The target is histone deacetylase complex subunit SAP18 from Drosophila melanogaster.

Target sequence: MANVESMIVEEKTQVKQIDREKTCPMLLRVFCSTGRHHSVSEYMFGNVPTNELQIYTWQDATLHELTSLVRDVNPDTRKKGTYFDFAVVYPNFRSNHFQMREIGVTCTGQKGIDDNKTLAQAKFSIGDFLDISITPPNRLPPTARRQRPY

Starting nanobody, numbered sequentially along the chain: QVQLVESGGALVQPGGSLRLSCAASGFTVSTNPMSWYRQAPGKEREWVAAIRPTGGTTSYEDSVKGRFTISRDDARNTVYLQMNSLKPEDTAVYYCARMYQSGGGFNNYWGQGTQVTVSS

Predicted complex (target, then binder):
Amino acid sequence: MANVESMIVEEKTQVKQIDREKTCPMLLRVFCSTGRHHSVSEYMFGNVPTNELQIYTWQDATLHELTSLVRDVNPDTRKKGTYFDFAVVYPNFRSNHFQMREIGVTCTGQKGIDDNKTLAQAKFSIGDFLDISITPPNRLPPTARRQRPY
Amino acid sequence: QVQLVESGGALVQPGGSLRLSCAASGFTVSTNPMSWYRQAPGKEREWVAAIRPTGGTTSYEDSVKGRFTISRDDARNTVYLQMNSLKPEDTAVYYCARMYQSGGGFNNYWGQGTQVTVSS
Repeated sequence: MANVESMIVEEKTQVKQIDREKTCPMLLRVFCSTGRHHSVSEYMFGNVPTNELQIYTWQDATLHELTSLVRDVNPDTRKKGTYFDFAVVYPNFRSNHFQMREIGVTCTGQKGIDDNKTLAQAKFSIGDFLDISITPPNRLPPTARRQRPY
Repeated sequence: QVQLVESGGALVQPGGSLRLSCAASGFTVSTNPMSWYRQAPGKEREWVAAIRPTGGTTSYEDSVKGRFTISRDDARNTVYLQMNSLKPEDTAVYYCARMYQSGGGFNNYWGQGTQVTVSS
């Protein structure tokens, strides 16, 4: 079935991009955790974190689009004020181990500067993983909180 | 089946240039992270350069930056390493490598290697 994801791509008068009808999607291997990113050590010795989410998408997918896909499969992340902190887990060819770099943040119910950042702009590449730290909204004053958000 | 065949290794004088080729079959170089490694006699294999599928982003070991250039020709399914200003310490067997994920780890398929000797 040749259909384009119902993604909202408003500001793209920019040419260059991916024709989704003519390009095979790539596999995104996604690992979510509450309140923190997984440790890089969880990606060592032939391992990955548990609860892998597999998303087939394209390099022009935005962090906003990816946030929506995660919310579709994880209802606990749908609350307004939930933060999604995106990181790419990528190879360090010198050490033959993975490393992690943060690429942006989105928040449910709020527009953010990173919403329209694409996987291409984040330099995501096939063979990388996506690690997402999901922080639910917090009703306590920040100074009173020293545990992970609920 | 996956094959990587390196070629272009030769004996060259210091300051000279060589271009190594890595012909790939059984997979597409444009959609796989590709790299070059080298191994001198009695030393461990060390990473030299990599080219990533998306946007063709390249990276290099510090000792070869500015002298070596990795590239690929998607139509020929081939990866290249252009080596300029060669030094005796660049003498090694050079291996083309394809990164793949197996069980969530980082692994490489290796070619047979091609000998580069830099000697006055």

All structures here are predicted, and every effect on binding is computed from them rather than measured.

## Position 50

The first variant changes A to W at position 50, in the binder's CDR2, and ranks as poorly as the starting design. Neither has a reliable placement on SAP18, so no contact can be assigned to the methyl group or to the indole that replaces it.

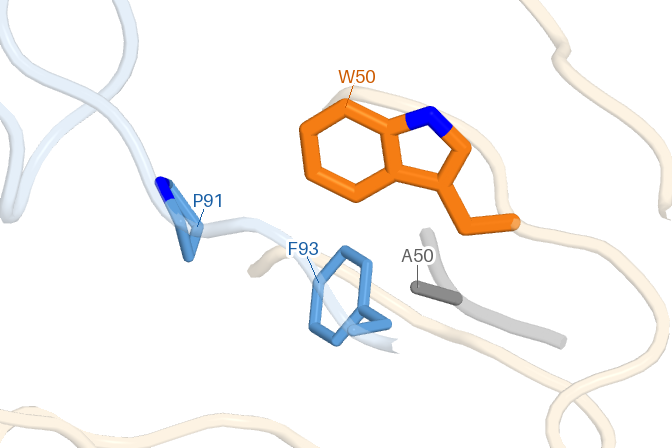
A to W at position 50 beside target P91 and F93, with the old side chain gray, the new one orange and target residues blue. Here and below, any dashes link polar atoms that lie close in one sampled model; the text counts only contacts that most of the models share.

## Positions 53, 104 and 105

Combining P to Q at position 53 in CDR2 with G to V at position 104 and G to Q at position 105 in CDR3 leaves the ranking unchanged. Replacing proline and glycine alters the shapes a loop can take, but no convincing binding mode emerges.

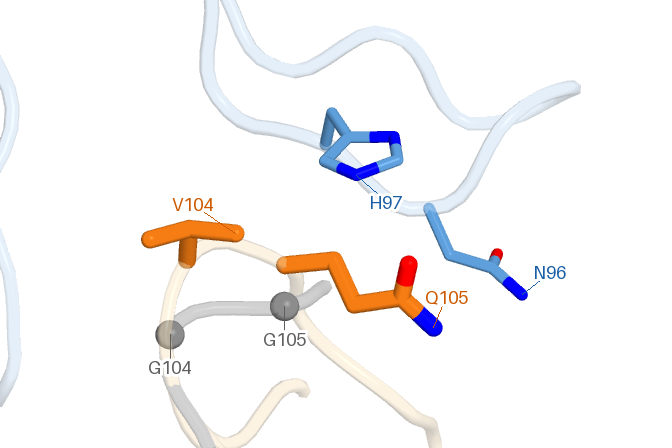
G to V at position 104 and G to Q at position 105 near target N96 and H97, with the old binder overlaid on the new pose.

## Positions 31, 101 and 104

T to W at position 31 in CDR1, with Q to W at position 101 and G to V at position 104 in CDR3, is computed to be neutral. Despite the added hydrophobic surface, the interface remains undefined.

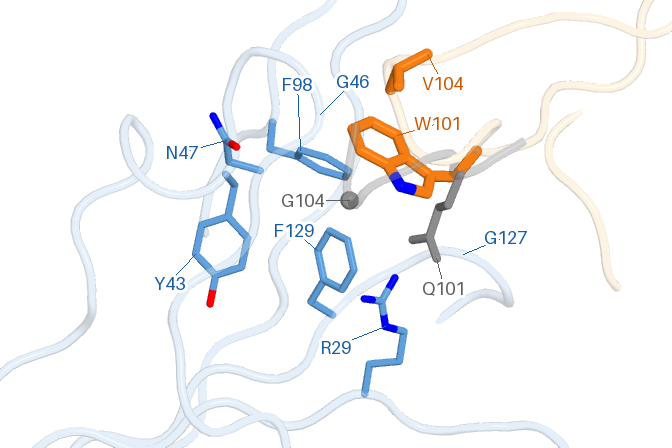
Q to W at position 101 and G to V at position 104, with target residues including R29, F98 and F129.

## Position 54

T to S at position 54 in CDR2 ranks level with the start. The side chain keeps its hydroxyl and loses a methyl group, and the binder's placement stays uncertain.

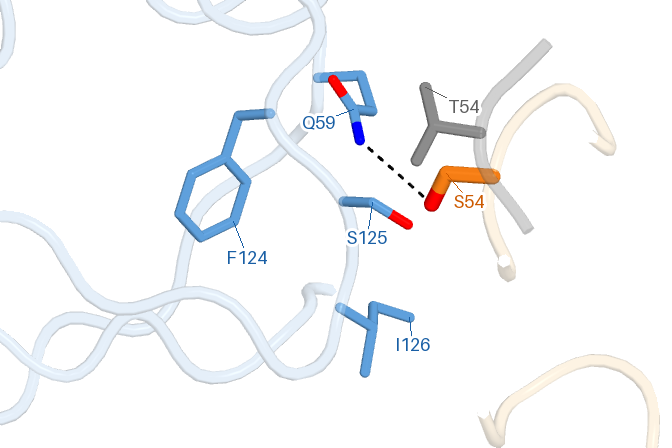
T to S at position 54 near target Q59, F124, S125 and I126.

## Positions 54, 101 and 103

Predicted binding is just as poor with T to Q at position 54, Q to R at position 101 and G to H at position 103. These larger polar side chains in CDR2 and CDR3 can form hydrogen bonds, but the model establishes no dependable partners for them.

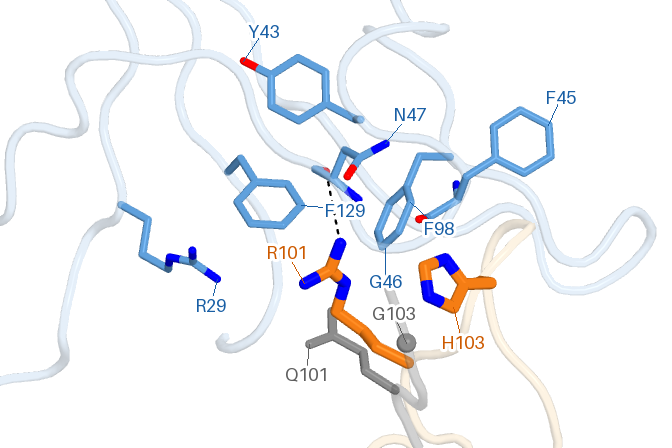
Q to R at position 101 and G to H at position 103 near target R29, Y43 and F98, with the old binder overlaid on the new pose.

## Position 99

M to L at position 99 in CDR3 makes no difference to the ranking. Exchanging a flexible hydrophobic side chain for a branched one leaves the complex unresolved.

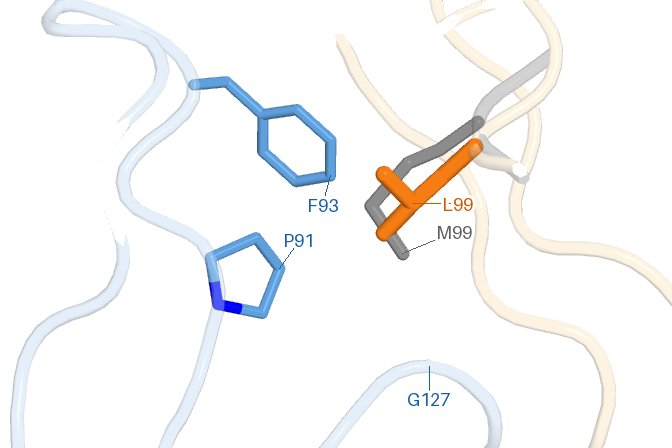
M to L at position 99 beside target P91, F93 and G127.

## Positions 99, 102 and 103

Three CDR3 substitutions, M to Y at position 99, S to T at position 102 and G to T at position 103, are together computed to be neutral. The added ring and branched side chains yield no trustworthy contacts.

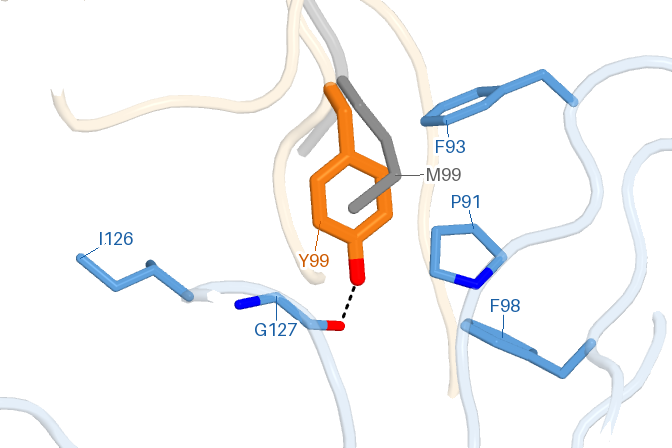
M to Y at position 99, with target residues including P91, F93 and F98.

## Positions 33, 105 and 108

P to F at position 33 in CDR1, with G to T at position 105 and N to Q at position 108 in CDR3, ranks no better than the start. The binder still has no settled position, and the starting sequence remains the best design so far.

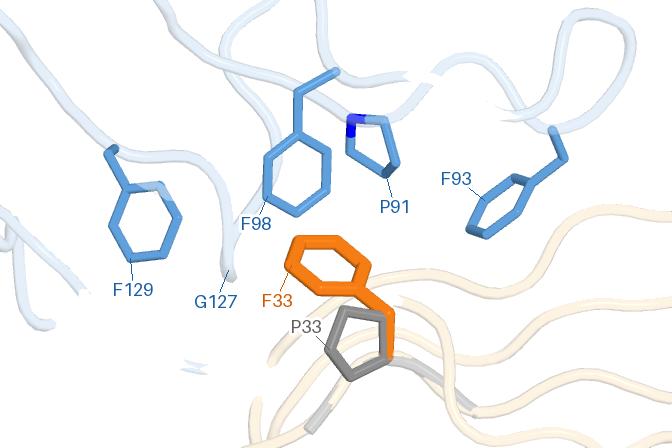
P to F at position 33 near target P91, F93 and F98, with the old binder overlaid on the new pose.

## Position 33

P to S at position 33, made alone, is predicted to strengthen binding greatly. The binder now adopts a well-defined pose, with S33 resting against target F93.

Serine restores a backbone NH and removes the constraint of the proline ring, which may help CDR1 accommodate the target's aromatic side chain. Its small size or polarity may also matter, since the variant with phenylalanine here, alongside other substitutions, gains nothing. S33 is carried forward.

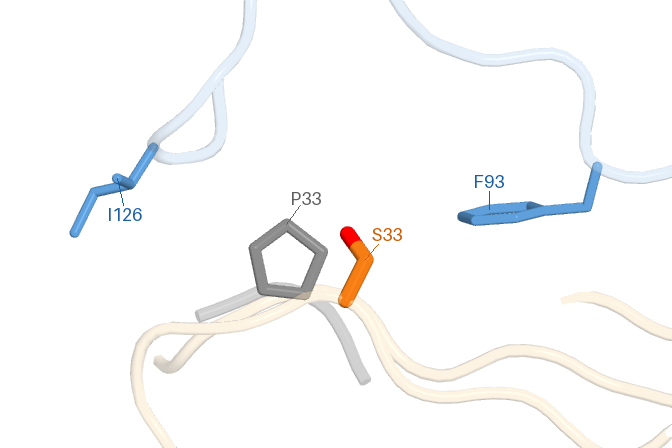
P to S at position 33 beside target F93 and I126.

## Positions 31, 55 and 101

Predicted affinity increases with T to D at position 31, G to F at position 55 and Q to T at position 101. In CDR1, D31 only grazes target I126, as threonine does. In CDR2, where glycine has no consistent contact, F55 lies against target A120 and K123, whose methyl and methylene groups offer nonpolar surface to a ring.

In CDR3, position 101 gives up a hydrogen bond to the backbone of target G127 and instead contacts target F98. Elsewhere, binder R52 switches from packing against target S125 to hydrogen bonding with it. The added nonpolar contact plausibly helps, although no single substitution can be credited. All three enter the best design so far.

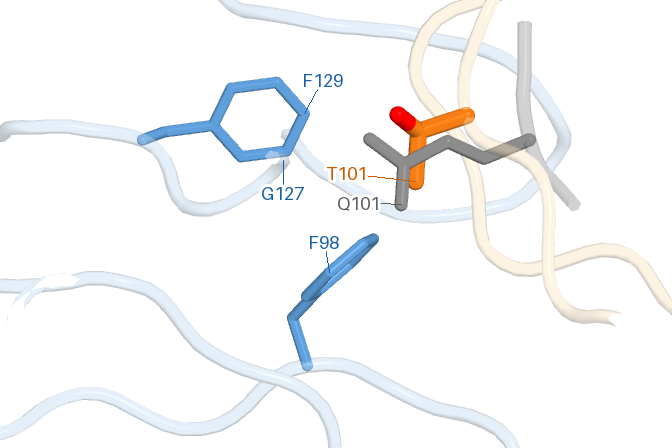
Q to T at position 101 beside target F98, G127 and F129.

## Position 103

G to N at position 103 in CDR3 ranks worse than the best design so far. Glycine lightly brushes target G46 and N47, whereas asparagine forms backbone-to-backbone hydrogen bonds with target N47 and V48. Binder F55 also gains contact with target Q59. These additions do not explain the decline, though the loop may favor a shape that glycine adopts more easily. G103 stays.

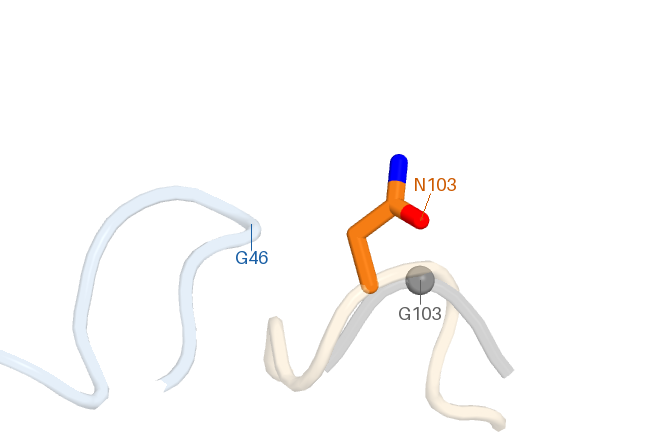
G to N at position 103 beside target G46.

## Positions 55, 104 and 106

F to E at position 55, G to H at position 104 and F to A at position 106 are together predicted to destabilize the complex severely. No reliable pose survives.

Before the change, F55 in CDR2 covers target A120 and K123. In CDR3, G104 skims target R29 and the G46 to V48 loop, while F106 nestles among target P91, F93, N96 and H97. Losing two aromatic rings is a likely cause, but the added bulk at position 104 may contribute. None of the substitutions is kept.

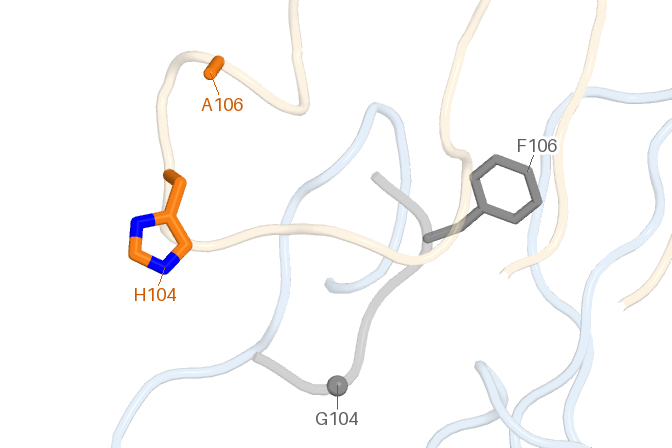
F to A at position 106 and G to H at position 104, with the old binder overlaid on the new pose and no target residue near enough to draw.

## Position 50 again

A to F at position 50 is computed to be strongly unfavorable. Both side chains contact target F93, but the neighboring interactions change. In the binder's framework, W47 loses its contact with target F93, and Y37 loses its hydrogen bond to target N96.

Binder R52 trades packing against target P91 for a hydrogen bond to that residue's backbone and a contact with target Y90, while binder F55 reaches target Q59. The larger ring appears to disturb a close fit around F93, at a cost these gains do not repay. A50 is retained.

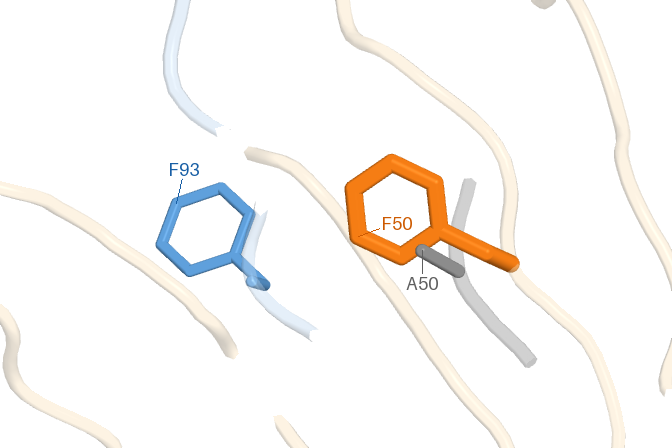
A to F at position 50 beside target F93.

## Position 104

With G to N at position 104 in CDR3, predicted affinity decreases. Glycine's glancing contacts give way to packing and backbone-to-backbone hydrogen bonds with target G46 and N47, and binder G105 also bonds to the backbone of G46.

Elsewhere, binder Y37 loses its hydrogen bond to target N96, and binder R52 loses both its contact with target P91 and its bond to target S125. Positive charges also draw together, binder R52 near target R101 and binder K65 near target R94. A closer local fit thus seems to come at the expense of the wider interface, and G104 stays.

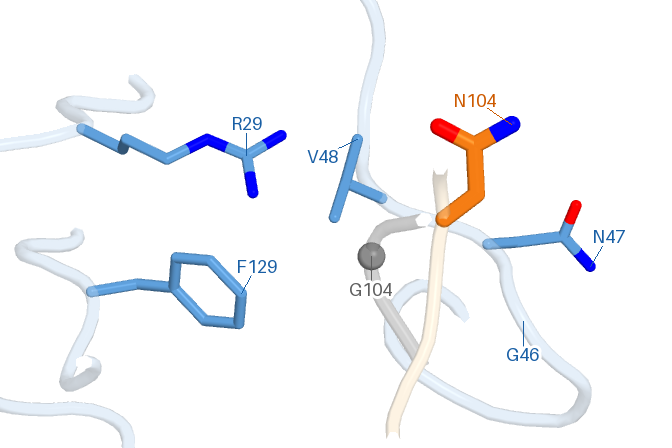
G to N at position 104 near target R29, G46, N47, V48 and F129.

## Positions 33, 52 and 106

The variant with S to V at position 33, R to Y at position 52 and F to L at position 106 ranks far worse. With one substitution in each CDR, the binder no longer has a credible placement.

Tyrosine cannot reproduce the salt bridge from R52 to target D128, and the arginine's contacts with target P91, F93 and S125 are also at stake. Valine adds branching where S33 meets F93, and leucine lacks the flat face that F106 presents to the same region. Any of these could account for the loss, and all are discarded.

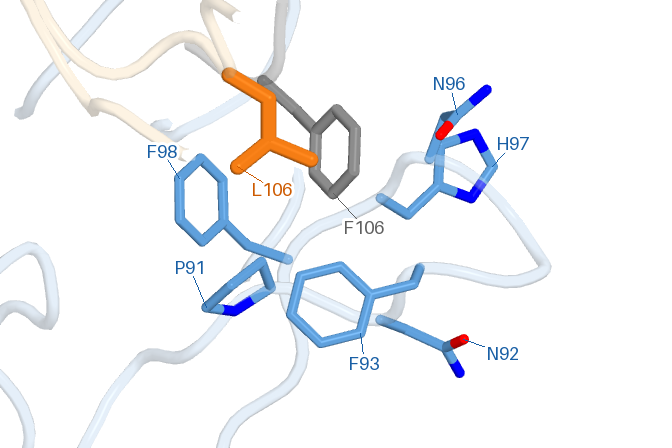
F to L at position 106, with target residues including P91, F93, N96 and H97.

## Positions 99, 102 and 108

M to F at position 99, S to G at position 102 and N to F at position 108, all in CDR3, are predicted to stabilize the complex. F99 keeps methionine's contacts with target P91 and F93 and adds target F98. F108 lies against F93, whereas asparagine only brushes target N96. S102 has no consistent partner, but the backbone of G102 hydrogen bonds to target R29.

Binder T101 gains a hydrogen bond to R29 and contact with target F129, and binder G105 bonds backbone to backbone with target Y43. Binder R52 loses its bond to target S125, and binder P53 its contact with target I126. Broader aromatic packing and a more pliable loop may outweigh these losses, though the individual effects cannot be separated. All three substitutions are kept.

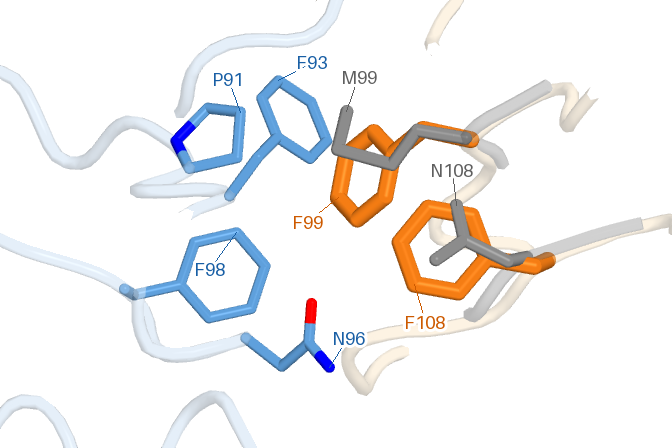
M to F at position 99 and N to F at position 108 beside target P91, F93, N96 and F98.

## What SAP18 wants from a binder

The best design overall ranks far better than the start and has a confidently predicted interface. Its new residues are D31, S33, F55, F99, T101, G102 and F108.

Final sequence: QVQLVESGGALVQPGGSLRLSCAASGFTVSDNSMSWYRQAPGKEREWVAAIRPTFGTTSYEDSVKGRFTISRDDARNTVYLQMNSLKPEDTAVYYCARFYTGGGGFNFYWGQGTQVTVSS

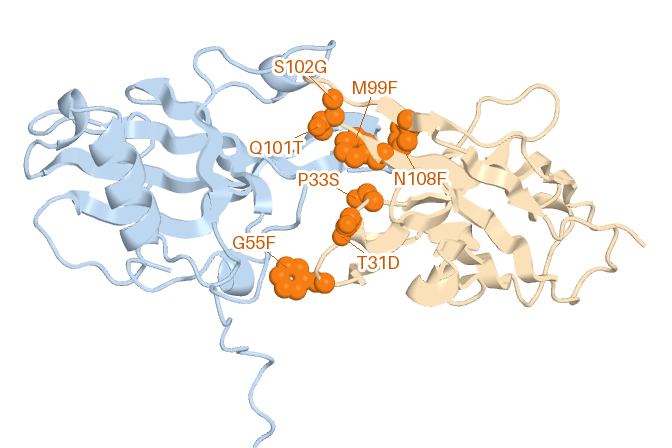
The whole final complex, with the target pale blue, the binder pale orange and side chains that differ from the start as orange spheres.

The predictions favor a binder that surrounds target F93 with a mixture of small and aromatic side chains. Binder S33 and A50 are the small ones, and serine at position 33 is the only substitution shown to help on its own. Binder W47, F99, F106 and F108 supply the rings, with F99 and F106 extending onto target P91 and F98. Binder F55 covers a separate patch at target A120 and K123.

Around this core, the favored design uses complementary polar groups. Binder R52 and D62 form salt bridges with target D128 and R94, respectively, while binder Y37 hydrogen bonds to target N96 and binder T54 to the backbone of target I126. Target R29 is held by binder T101 and the backbones of G102 and G103.

The predictions disfavor a bulky ring at position 50, asparagine in place of glycine at position 103 or 104, and the combinations that remove F106 along with F55 or R52. They favor preserving the fit around F93 and keeping the CDR3 glycines, even where a larger residue would make more local contacts.